A minibinder against a cupin domain-containing protein, one mutant at a time

Picture a single valine on a helix crowded with charge: lysine, arginine and glutamate on every side. It belongs to our target, a cupin domain-containing protein from Dehalococcoidia, and a binder here has to satisfy both the greasy spot and the charges around it. The structures and the changes in binding are all computed, not measured, so whether any of these designs really binds is unknown.

Target sequence: MSETKYGKYIISGIPDKIKEEMAKRREVEGEGAGKMLLYTDGDYNPGVYYFTTQWVYRLDEKGIPPITHDHSYDEYLGFFGSDTDNPEDLCGEVELSIGDEKHTITKSCVVFIPKGVSHCPMKFKRVDKPIFYFATTPTTSYSKENTEIYENA
Starting binder, 94 residues: GISADLRAAAERLLEIVDRARSSPPDELRERVLATARRFLDADERGASDDEIFDEGVEFGKAVRKFLDADDDEDNAREGLHALAAFMRLLFPPQ

The predicted pose of the binder on its target:
């Protein structure tokens, strides 16, 4: 008997369907730089915003970086280093394109991407210690109808 | 069914495979064409969403093997970017 009022708001792990899809995506694209820790949205937890997390623990040498795109909604990206003695240090380097600007991230931070602003590619250039990465939007789904994909070379 | 965007992404991959004329073995090209045919014809077969997903994965795997054998680095890189776009449309992060 596991009747609690607020236990449904404690979200962990990855839905089985998402795990299955990720495994098949890896068969095509290969292993990426990290390992997803959590996935949720309104389909799996009613009323919950899209939120995903992963630990990044190696370089993304020849991986396929996320393609430049924008959204009709805002998005937060988070990058946090794991050196507890120096928590502001990312212990790594991430290259992230925002609009037509290429940015280098070496400190723990959150990046706010306003709706309509293109972003990516995102590339992990150096990972001295694991980096905690997350992405979240103030919407209950990460709709592909609201995502415009742009080719970049 | 297969959306117009997903169909266009698949056709883009076929264009890239067609341009790679010199290095990949013929059997890899034939596997790309066979898997593409099954994927693109899914609506005519009355395929379920799960079947469309599985056929799209098989097509993506065939394309990846082809591109890994393509010694034209520029074409292979363009193909891998197009493959990522296809895979994002096939199953975006949910």
């Amino acid at each position: 008997m596991s009747e609690t009022k607020y236990g449904k708001y404690i979200i962990s792990g990855i839905p089985d369907k998402i795990k299955e899809e990720m495994a098949k995506r890896r068969e095509v694209e290969g292993e990426g730089a990290g390992k997803m820790l959590l996935y949720t949205d309104g389909d799996y937890n009613p009323g919950v915003y899209y939120f995903t997390t992963q630990w990044v623990y190696r370089l993304d040498e020849k991986g396929i970086p996320p393609i430049t795109h924008d959204h009709s909604y805002d998005e937060y990206l988070g990058f946090f280093g794991s050196d507890t003695d120096n928590p502001e240090d990312l212990c790594g380097e991430v290259e992230l394109s925002i609009g037509d600007e290429k940015h280098t991230i070496t400190k723990s931070c959150v990046v706010f991407i306003p709706k309509g602003v293109s972003h990516c590619p995102m590339k992990f250039k150096r990972v001295d210690k694991p980096i905690f990465y997350f992405a979240t939007t103030p919407t209950t789904s990460y709709s592909k109808e609201n995502t415009e994909i742009y080719e970049n070379a | 069914g297969i959306s117009a965007d997903l169909r266009a992404a698949a056709e883009r991959l076929l264009e890239i495979v067609d341009r790679a004329r010199s290095s990949p073995p013929d059997e890899l090209r034939e596997r790309v064409l066979a898997t593409a045919r099954r994927f693109l014809d899914a609506d005519e077969r009355g395929a379920s969403d799960d079947e469309i997903f599985d056929e799209g994965v098989e097509f993506g795997k065939a394309v990846r093997k082809f591109l890994d054998a393509d010694d034209d680095e520029d074409n292979a890189r363009e193909g891998l970017h197009a493959l990522a776009a296809f895979m994002r449309l096939l199953f975006p992060p949910q």

That valine is the target's Val28. Around it lie Glu21, Lys24, Arg25, Glu27 and Glu29, with Ile64 and Ile67 in nearby loops. The binder covers this site mainly with its helices 3 and 4 and its C-terminal tail. Each mutant is compared with the running best, at first the starting design, and its substitutions are carried forward only if it wins.

1. The first mutant is Asp54Arg + Arg64Ile + Met87Leu + Arg88Lys. On the binder's helix 3, Asp54 forms a salt bridge with target Lys24, and the Arg64 side chain hydrogen-bonds to the backbone of target Val28 and Glu29. On helix 4, Met87 packs against target Arg25, Val28 and Glu29, while Arg88 hydrogen-bonds to target Tyr142 but sits near like-charged Arg25. Predicted binding is greatly reduced, and the running best stands. The model cannot place this mutant reliably, so there are no new contacts to read. One plausible cause is Asp54Arg, which sets positive charge against Lys24, but the four changes cannot be separated.

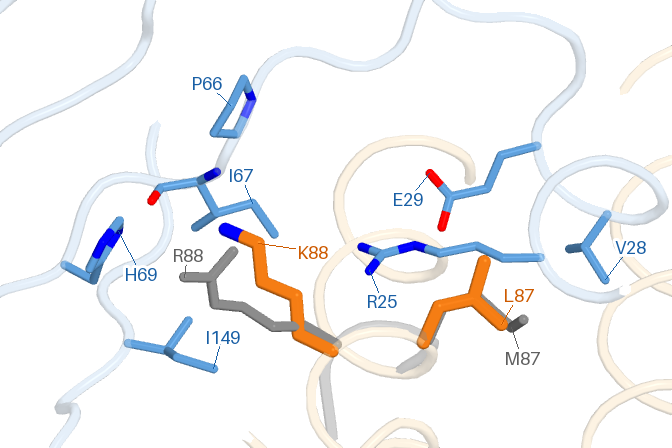
Arg88Lys and Met87Leu laid onto the earlier design's pose, with the old side chains gray, the new ones orange and target residues including Arg25, Val28 and Ile67 blue. Dashes in these pictures mark polar contacts in a single prediction; the discussion ignores those that don't recur across predictions.

2. Next comes Phe53Tyr + Arg64His + Leu83Gln. Binder Phe53 packs on target Glu21 and Lys24, Arg64 holds the backbone of Val28 and Glu29 as before, and Leu83, on helix 4, rests on Val28. This mutant scores far below the running best, which is kept. Again no dependable pose emerges. Leu83Gln may contribute, since it offers a polar side chain to nonpolar Val28, though no single change can be blamed.

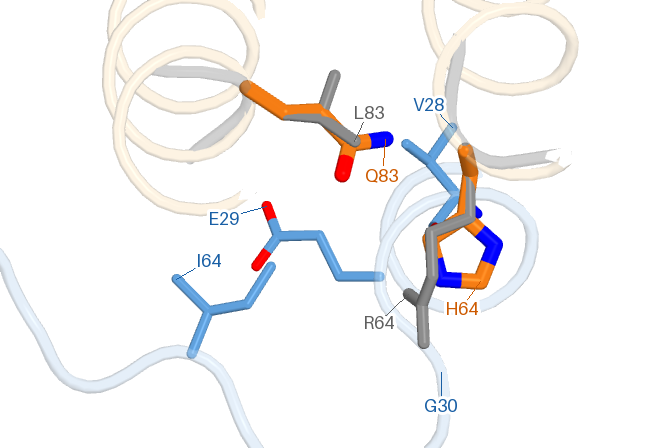
Arg64His and Leu83Gln laid onto the earlier design's pose, near target Val28, Glu29 and Ile64.

3. Now His81Arg + Arg88His + Pro93Ile. The binder's His81 side chain hydrogen-bonds to the backbone of target Asn152, Arg88 has the mixed contacts already described, and Pro93, in the tail, packs on target Tyr142. The modelled interface improves, and this mutant becomes the running best. Arg81 only grazes Ile67 and Glu151. His88 packs on Ile67 and Thr147, while Ile93 packs on Ile18 and Tyr39 and its backbone bonds to Arg25. Binder Asp50 also gains a salt bridge with target Lys17. Ile93 probably suits its nonpolar neighbor Ile18, but the three changes share the credit.

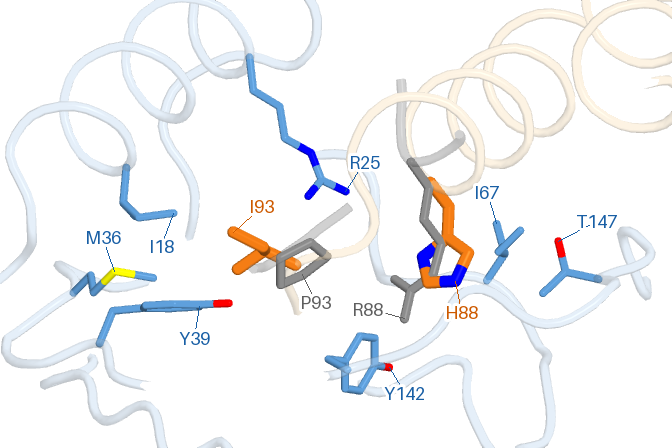
Arg88His and Pro93Ile beside target residues including Ile18, Tyr39, Ile67 and Thr147.

4. The fourth mutant is Asp50Glu + Arg64Phe + Leu80Phe + Met87Leu. Binder Asp50 pairs with target Lys17 but lies near like-charged Glu21. Arg64's side chain now reaches the backbone of Lys62 as well as Val28 and Glu29, Leu80 touches Ile64 lightly, and Met87 still covers Arg25, Val28 and Glu29. It is expected to be a much weaker binder, so nothing is carried forward. The model gives no trustworthy arrangement. Phenylalanine has no polar group to replace arginine's hydrogen bonds, which may matter, but the group hides each change's share.

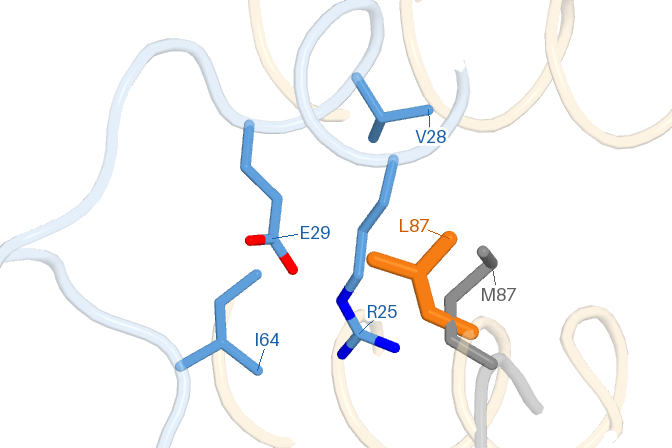
Met87Leu beside target Arg25, Val28, Glu29 and Ile64.

5. Phe53Tyr + Arg64Ala + Ala84Leu follows. Phe53 packs on target Glu21 and Lys24, Arg64 makes its three backbone contacts, and binder Ala84 packs on target Ile64. Predicted binding is essentially unchanged, and the running best stays. The whole pose shifts: Tyr53 and Ala64 have no lasting contact with the target, while Leu84 packs on Glu29 and Lys62. His88 picks up Pro65 and Pro66, but Pro92 loses Tyr142 and Lys144. New packing may offset the lost hydrogen bonds; with the pose moved, that is tentative.

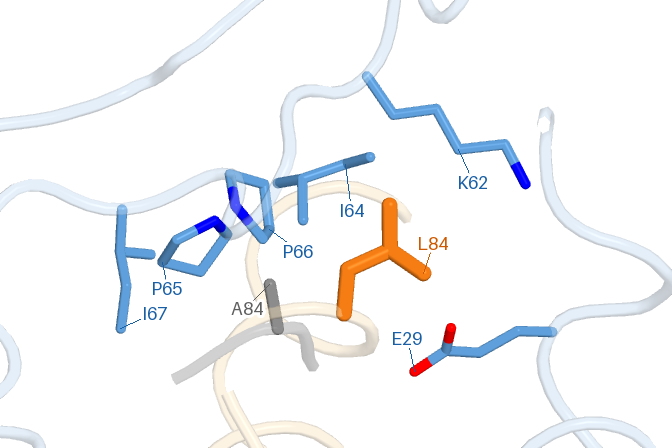
Ala84Leu beside target residues including Glu29, Lys62, Ile64 and Ile67.

6. The next mutant carries Asp5Lys + Asp18Ala + Phe53Lys + Leu80Phe. On helix 1, binder Asp5 brushes target Asn146 and Asp18 touches nothing. Phe53 packs on Glu21 and Lys24, and Leu80 only skims Ile64. The mutant scores above the running best and replaces it. Lys53 now forms a salt bridge with target Glu21, despite like-charged Lys17 nearby. Phe80 packs properly on Ile64, and Lys5 lies lightly against Glu145, Thr147 and Glu148. Placing positive lysines near target acids is a likely help, though Phe80 may be just as important.

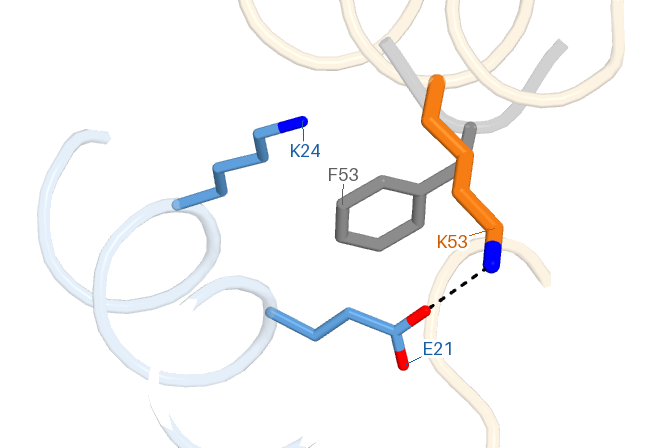
Phe53Lys beside target Glu21 and Lys24.

7. Ala8Arg + Ala47Leu + Ala84Gly comes next. Binder Ala8 and Ala47 have no steady target contact, and Ala84 lightly touches Glu29, Ile64, Pro65 and Ile67. The prediction is about even with the running best, which therefore remains. Arg8 grazes target Glu151, Leu47 still touches nothing, and Gly84 keeps only a faint contact with Glu29. The contacts involved are slight before and after, which fits a result this flat.

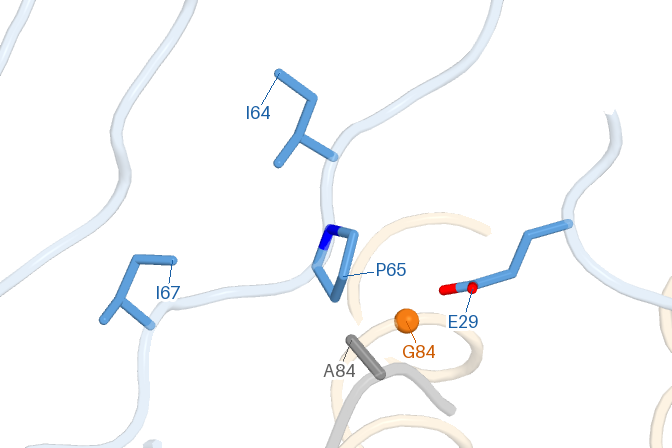
Ala84Gly beside target Glu29, Ile64, Pro65 and Ile67.

8. Here we have Lys53Tyr + Asp54Asn + Ala85His + Leu89Phe. Lys53 has its salt bridge with target Glu21, and Asp54 has one with Lys24. On helix 4, Ala85 and Leu89 lightly touch target Ile67 and Lys144. The modelled interface deteriorates, and the running best holds. Tyr53 loses steady contact, and Asn54 keeps only a hydrogen bond to Lys24. His85 does pack on Ile67 and Ile149, and Phe89 on Thr147, yet Leu83 loses Ile64. Two charged partners have become neutral, a probable part of the cost.

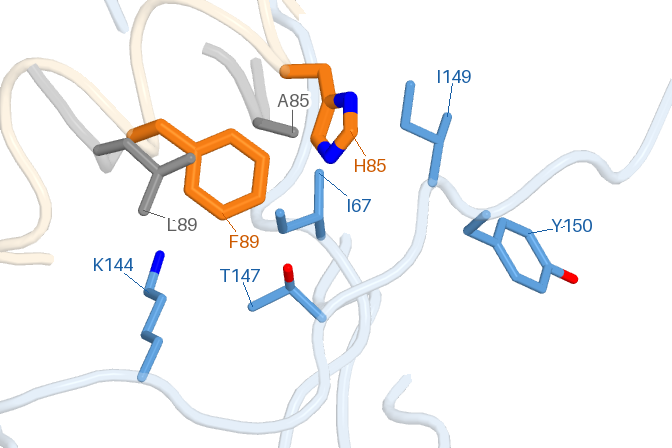
Ala85His and Leu89Phe beside target residues including Ile67, Lys144, Thr147 and Ile149.

9. Gly60Glu + Arg64Gln + Glu78Phe + Leu89Ile is the next mutant. Binder Gly60 lies lightly against target Val28, Arg64 holds the backbone of Val28, Glu29 and Lys62, Glu78 is free of the target, and Leu89 skims Lys144. Predicted binding is reduced by a wide margin, so these changes are dropped. No pose can be trusted. Putting a charged side chain beside Val28, where glycine had none, may be one reason, but the contacts cannot confirm it.

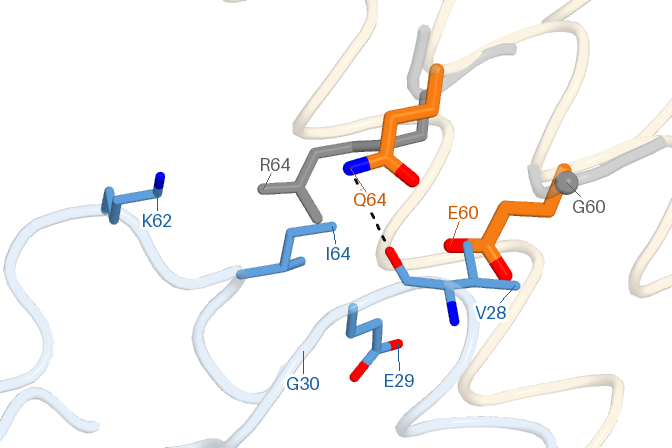
Arg64Gln and Gly60Glu near target Val28, Glu29, Lys62 and Ile64.

10. Then Lys53Arg + Phe80Tyr + Gln94Leu. Lys53 pairs with target Glu21, Phe80 packs on Ile64, and Gln94, the binder's last residue, lightly touches Met22, Arg25, Tyr50 and Tyr142. This is expected to be a weaker binder, and the running best is retained. Arg53 merely brushes Glu21, Tyr80 has no steady contact, and Leu94 packs on Glu21 and Met22. Tyrosine's added hydroxyl may suit nonpolar Ile64 less well than phenylalanine, though all three positions changed together.

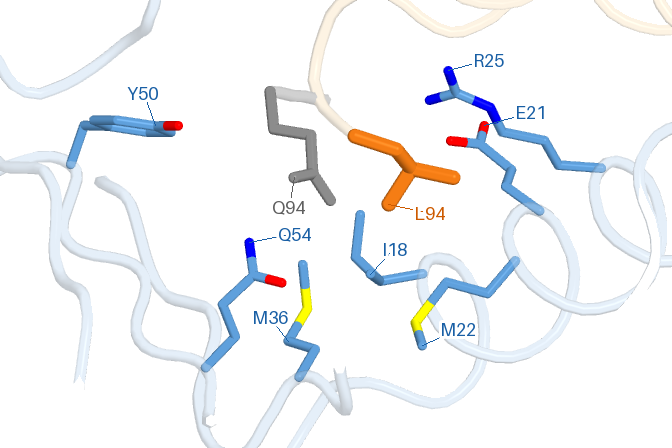
Gln94Leu beside target residues including Glu21, Met22, Arg25 and Tyr50.

11. Ala36Gly + Asp71Glu + Met87Leu + Gln94Asn is next. Binder Ala36 and Asp71 have no steady target contact, Met87 packs on Arg25, Val28 and Glu29, and Gln94 has its light tail contacts. Predicted binding is improved, and all four substitutions join the running best. Leu87 keeps Val28 and Glu29 but leaves Arg25. Asn94 packs on Tyr142, and its backbone bonds to Tyr50. Elsewhere, Lys53 packs more fully on Glu21, Ala85 meets Glu151, and His88 reaches His69. Leucine plausibly suits nonpolar Val28, but the contacts do not show which change matters most.

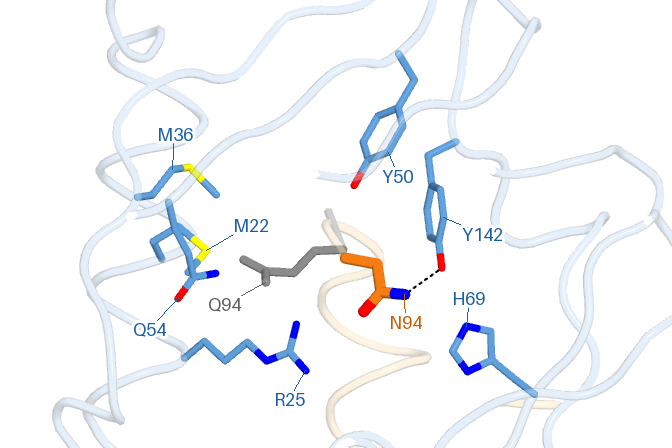
Gln94Asn beside target residues including Arg25, Tyr50, His69 and Tyr142.

12. The twelfth mutant is Asp54Glu + Ala84Ser + Ile93Ser. Asp54 pairs with target Lys24, Ala84 grazes Ile64, Pro65 and Ile67, and Ile93 packs on Ile18 and Tyr39. It scores far below the running best, which is unchanged. Glu54 barely reaches Lys24, Ser84's side chain bonds to the backbone of Pro65, and Ser93 keeps Tyr39 but loses Ile18. Farther away, Lys5 and Arg12 lose their salt bridges with target Glu148 and Glu151. Small, polar serine is probably a poor match for Ile18, but that alone need not explain so large a drop.

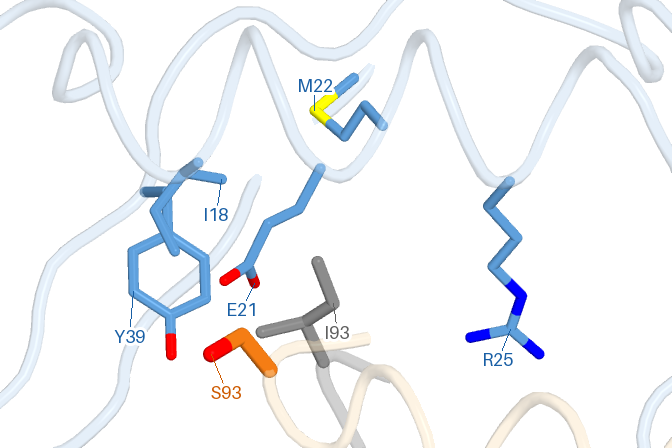
Ile93Ser beside target residues including Ile18, Arg25 and Tyr39.

13. Lys53Met + Lys61Met + Ala82Gly follows. The two binder lysines form salt bridges with target Glu21 and Glu27, Lys61 also packs on Val28, and Ala82 brushes Glu151. The prediction is worse than the running best, so that design goes forward. Met53 only grazes Lys24, Met61 still packs on Glu27 and Val28, and Gly82 has no steady contact. Methionine carries no charge, so both salt bridges vanish, a likely cost even where packing survives.

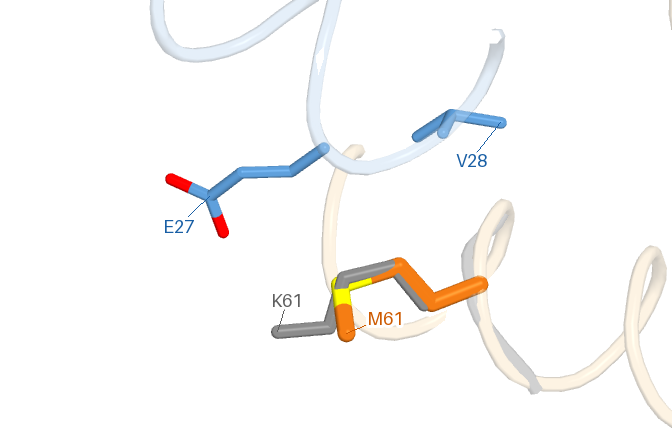
Lys61Met beside target Glu27 and Val28.

14. Now Asp54Pro + Arg64Ile + Asn94Ser. Asp54 pairs with target Lys24, Arg64 packs on Ile64 while bonding to its three backbone partners, and Asn94 has its backbone bond to Tyr50 and its packing on Tyr142. Predicted binding falls sharply, and none of this is kept. Pro54 hardly meets Lys24, Ile64 of the binder packs on Val28 without arginine's hydrogen bonds, and Ser94 has only light contacts. Asp50 also loses Lys17, and Leu83 loses Val28. Proline generally disrupts helices, a possible reason for losses along helix 3.

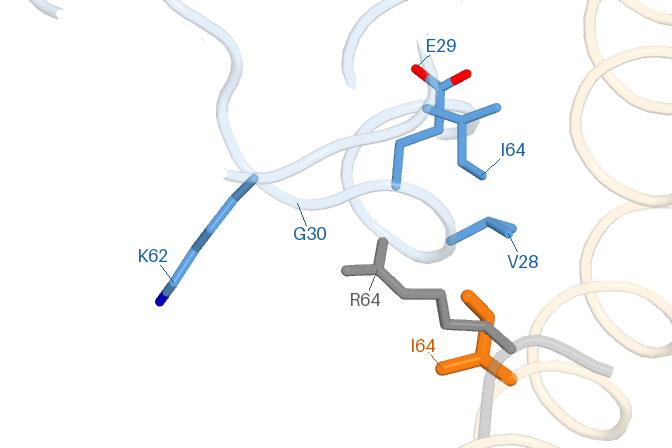
Arg64Ile near target Val28, Glu29, Lys62 and Ile64.

15. Lys61Met + Arg64Gln + Leu89Gln + Leu90Pro is next. Lys61 pairs with target Glu27 and packs on Val28, Arg64 has its backbone and Ile64 contacts, Leu89 packs on Ile149, and Leu90 does not steadily touch the target. The mutant is expected to bind far more weakly, and the running best survives. The model finds no reliable fit. Leu89Gln may hurt by setting a polar side chain against nonpolar Ile149, but four changes are tangled together.

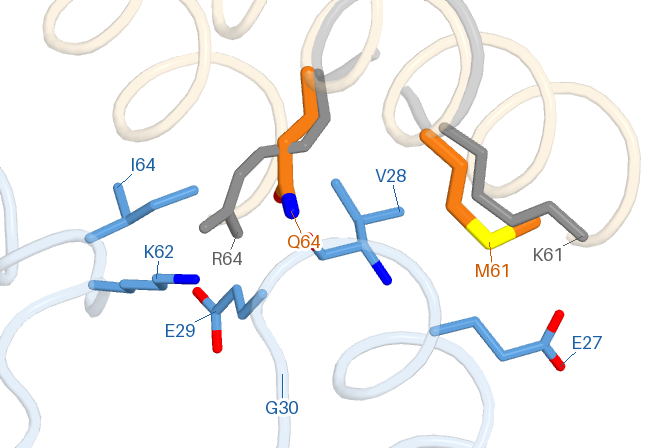
Arg64Gln and Lys61Met laid onto the earlier design's pose, near target residues including Glu27, Val28 and Lys62.

16. Finally, Lys5His + Gly60Trp + Phe91Asn + Pro92Met. Lys5's side chain bonds to the backbone of target Thr147 and pairs with Glu148. Gly60 skims Val28, Phe91 packs on Glu21, Lys24 and Arg25 with a backbone bond to Arg25, and Pro92 lightly touches Tyr142. The modelled interface deteriorates badly, and the running best is untouched. No pose is dependable. Asparagine lacks phenylalanine's broad aromatic surface, which may be part of the loss.

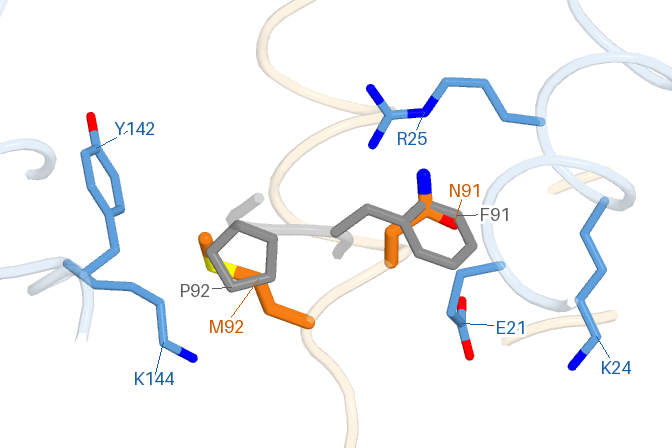
Phe91Asn and Pro92Met beside target Glu21, Lys24, Arg25, Tyr142 and Lys144.

The overall best is therefore the mutant from paragraph 11, with the earlier winning substitutions beneath it. It is predicted to be a far stronger binder than the starting design.

Final binder: GISAKLRAAAERLLEIVARARSSPPDELRERVLATGRRFLDADERGASDDEIKDEGVEFGKAVRKFLDADEDEDNAREGFRALAAFLHLLFPIN

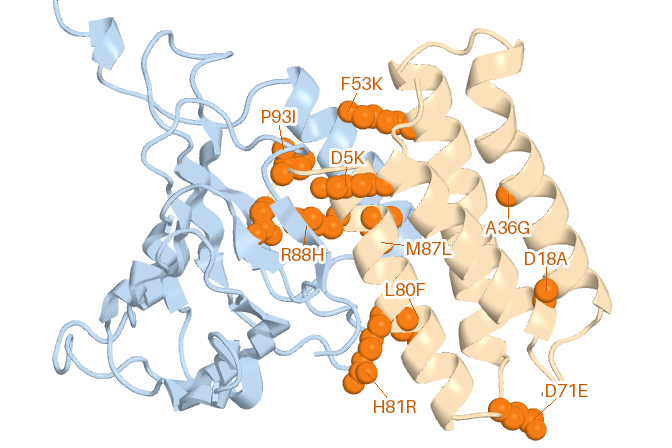
The whole final complex, with the target pale blue, the binder pale orange and the side chains that differ from the start shown as orange spheres.

So what does this target want from a binder? The predictions favor matched charge around a nonpolar center. Positive side chains suit binder positions 5, 53 and 61, facing target Glu148, Glu21 and Glu27. At 53, lysine sits in the best design, while arginine, methionine and a return to tyrosine each came in weaker groups. Acids suit positions 50 and 54, opposite Lys17 and Lys24; every replacement of Asp54 belonged to a losing mutant.

Arginine at 64 is worth keeping for its hydrogen bonds to the target's backbone. Isoleucine, histidine, phenylalanine and glutamine all appeared in heavy losses, yet alanine broke even in a shifted pose, so arginine is favored rather than proven essential.

Nonpolar side chains belong at 80, 83, 87 and 89, facing Val28, Ile64 and Ile149. Phe80 and Leu87 each appeared in losing as well as winning groups, so their value depends on company. In the tail, Phe91 and Ile93 supply useful nonpolar surface, and Asn94 sits well near Tyr50 and Tyr142.

What to avoid is like charge against the target's lysines, polar side chains against its nonpolar patches, and proline within the binding helices. Since nearly every substitution was tried in company, these are leanings to test one at a time.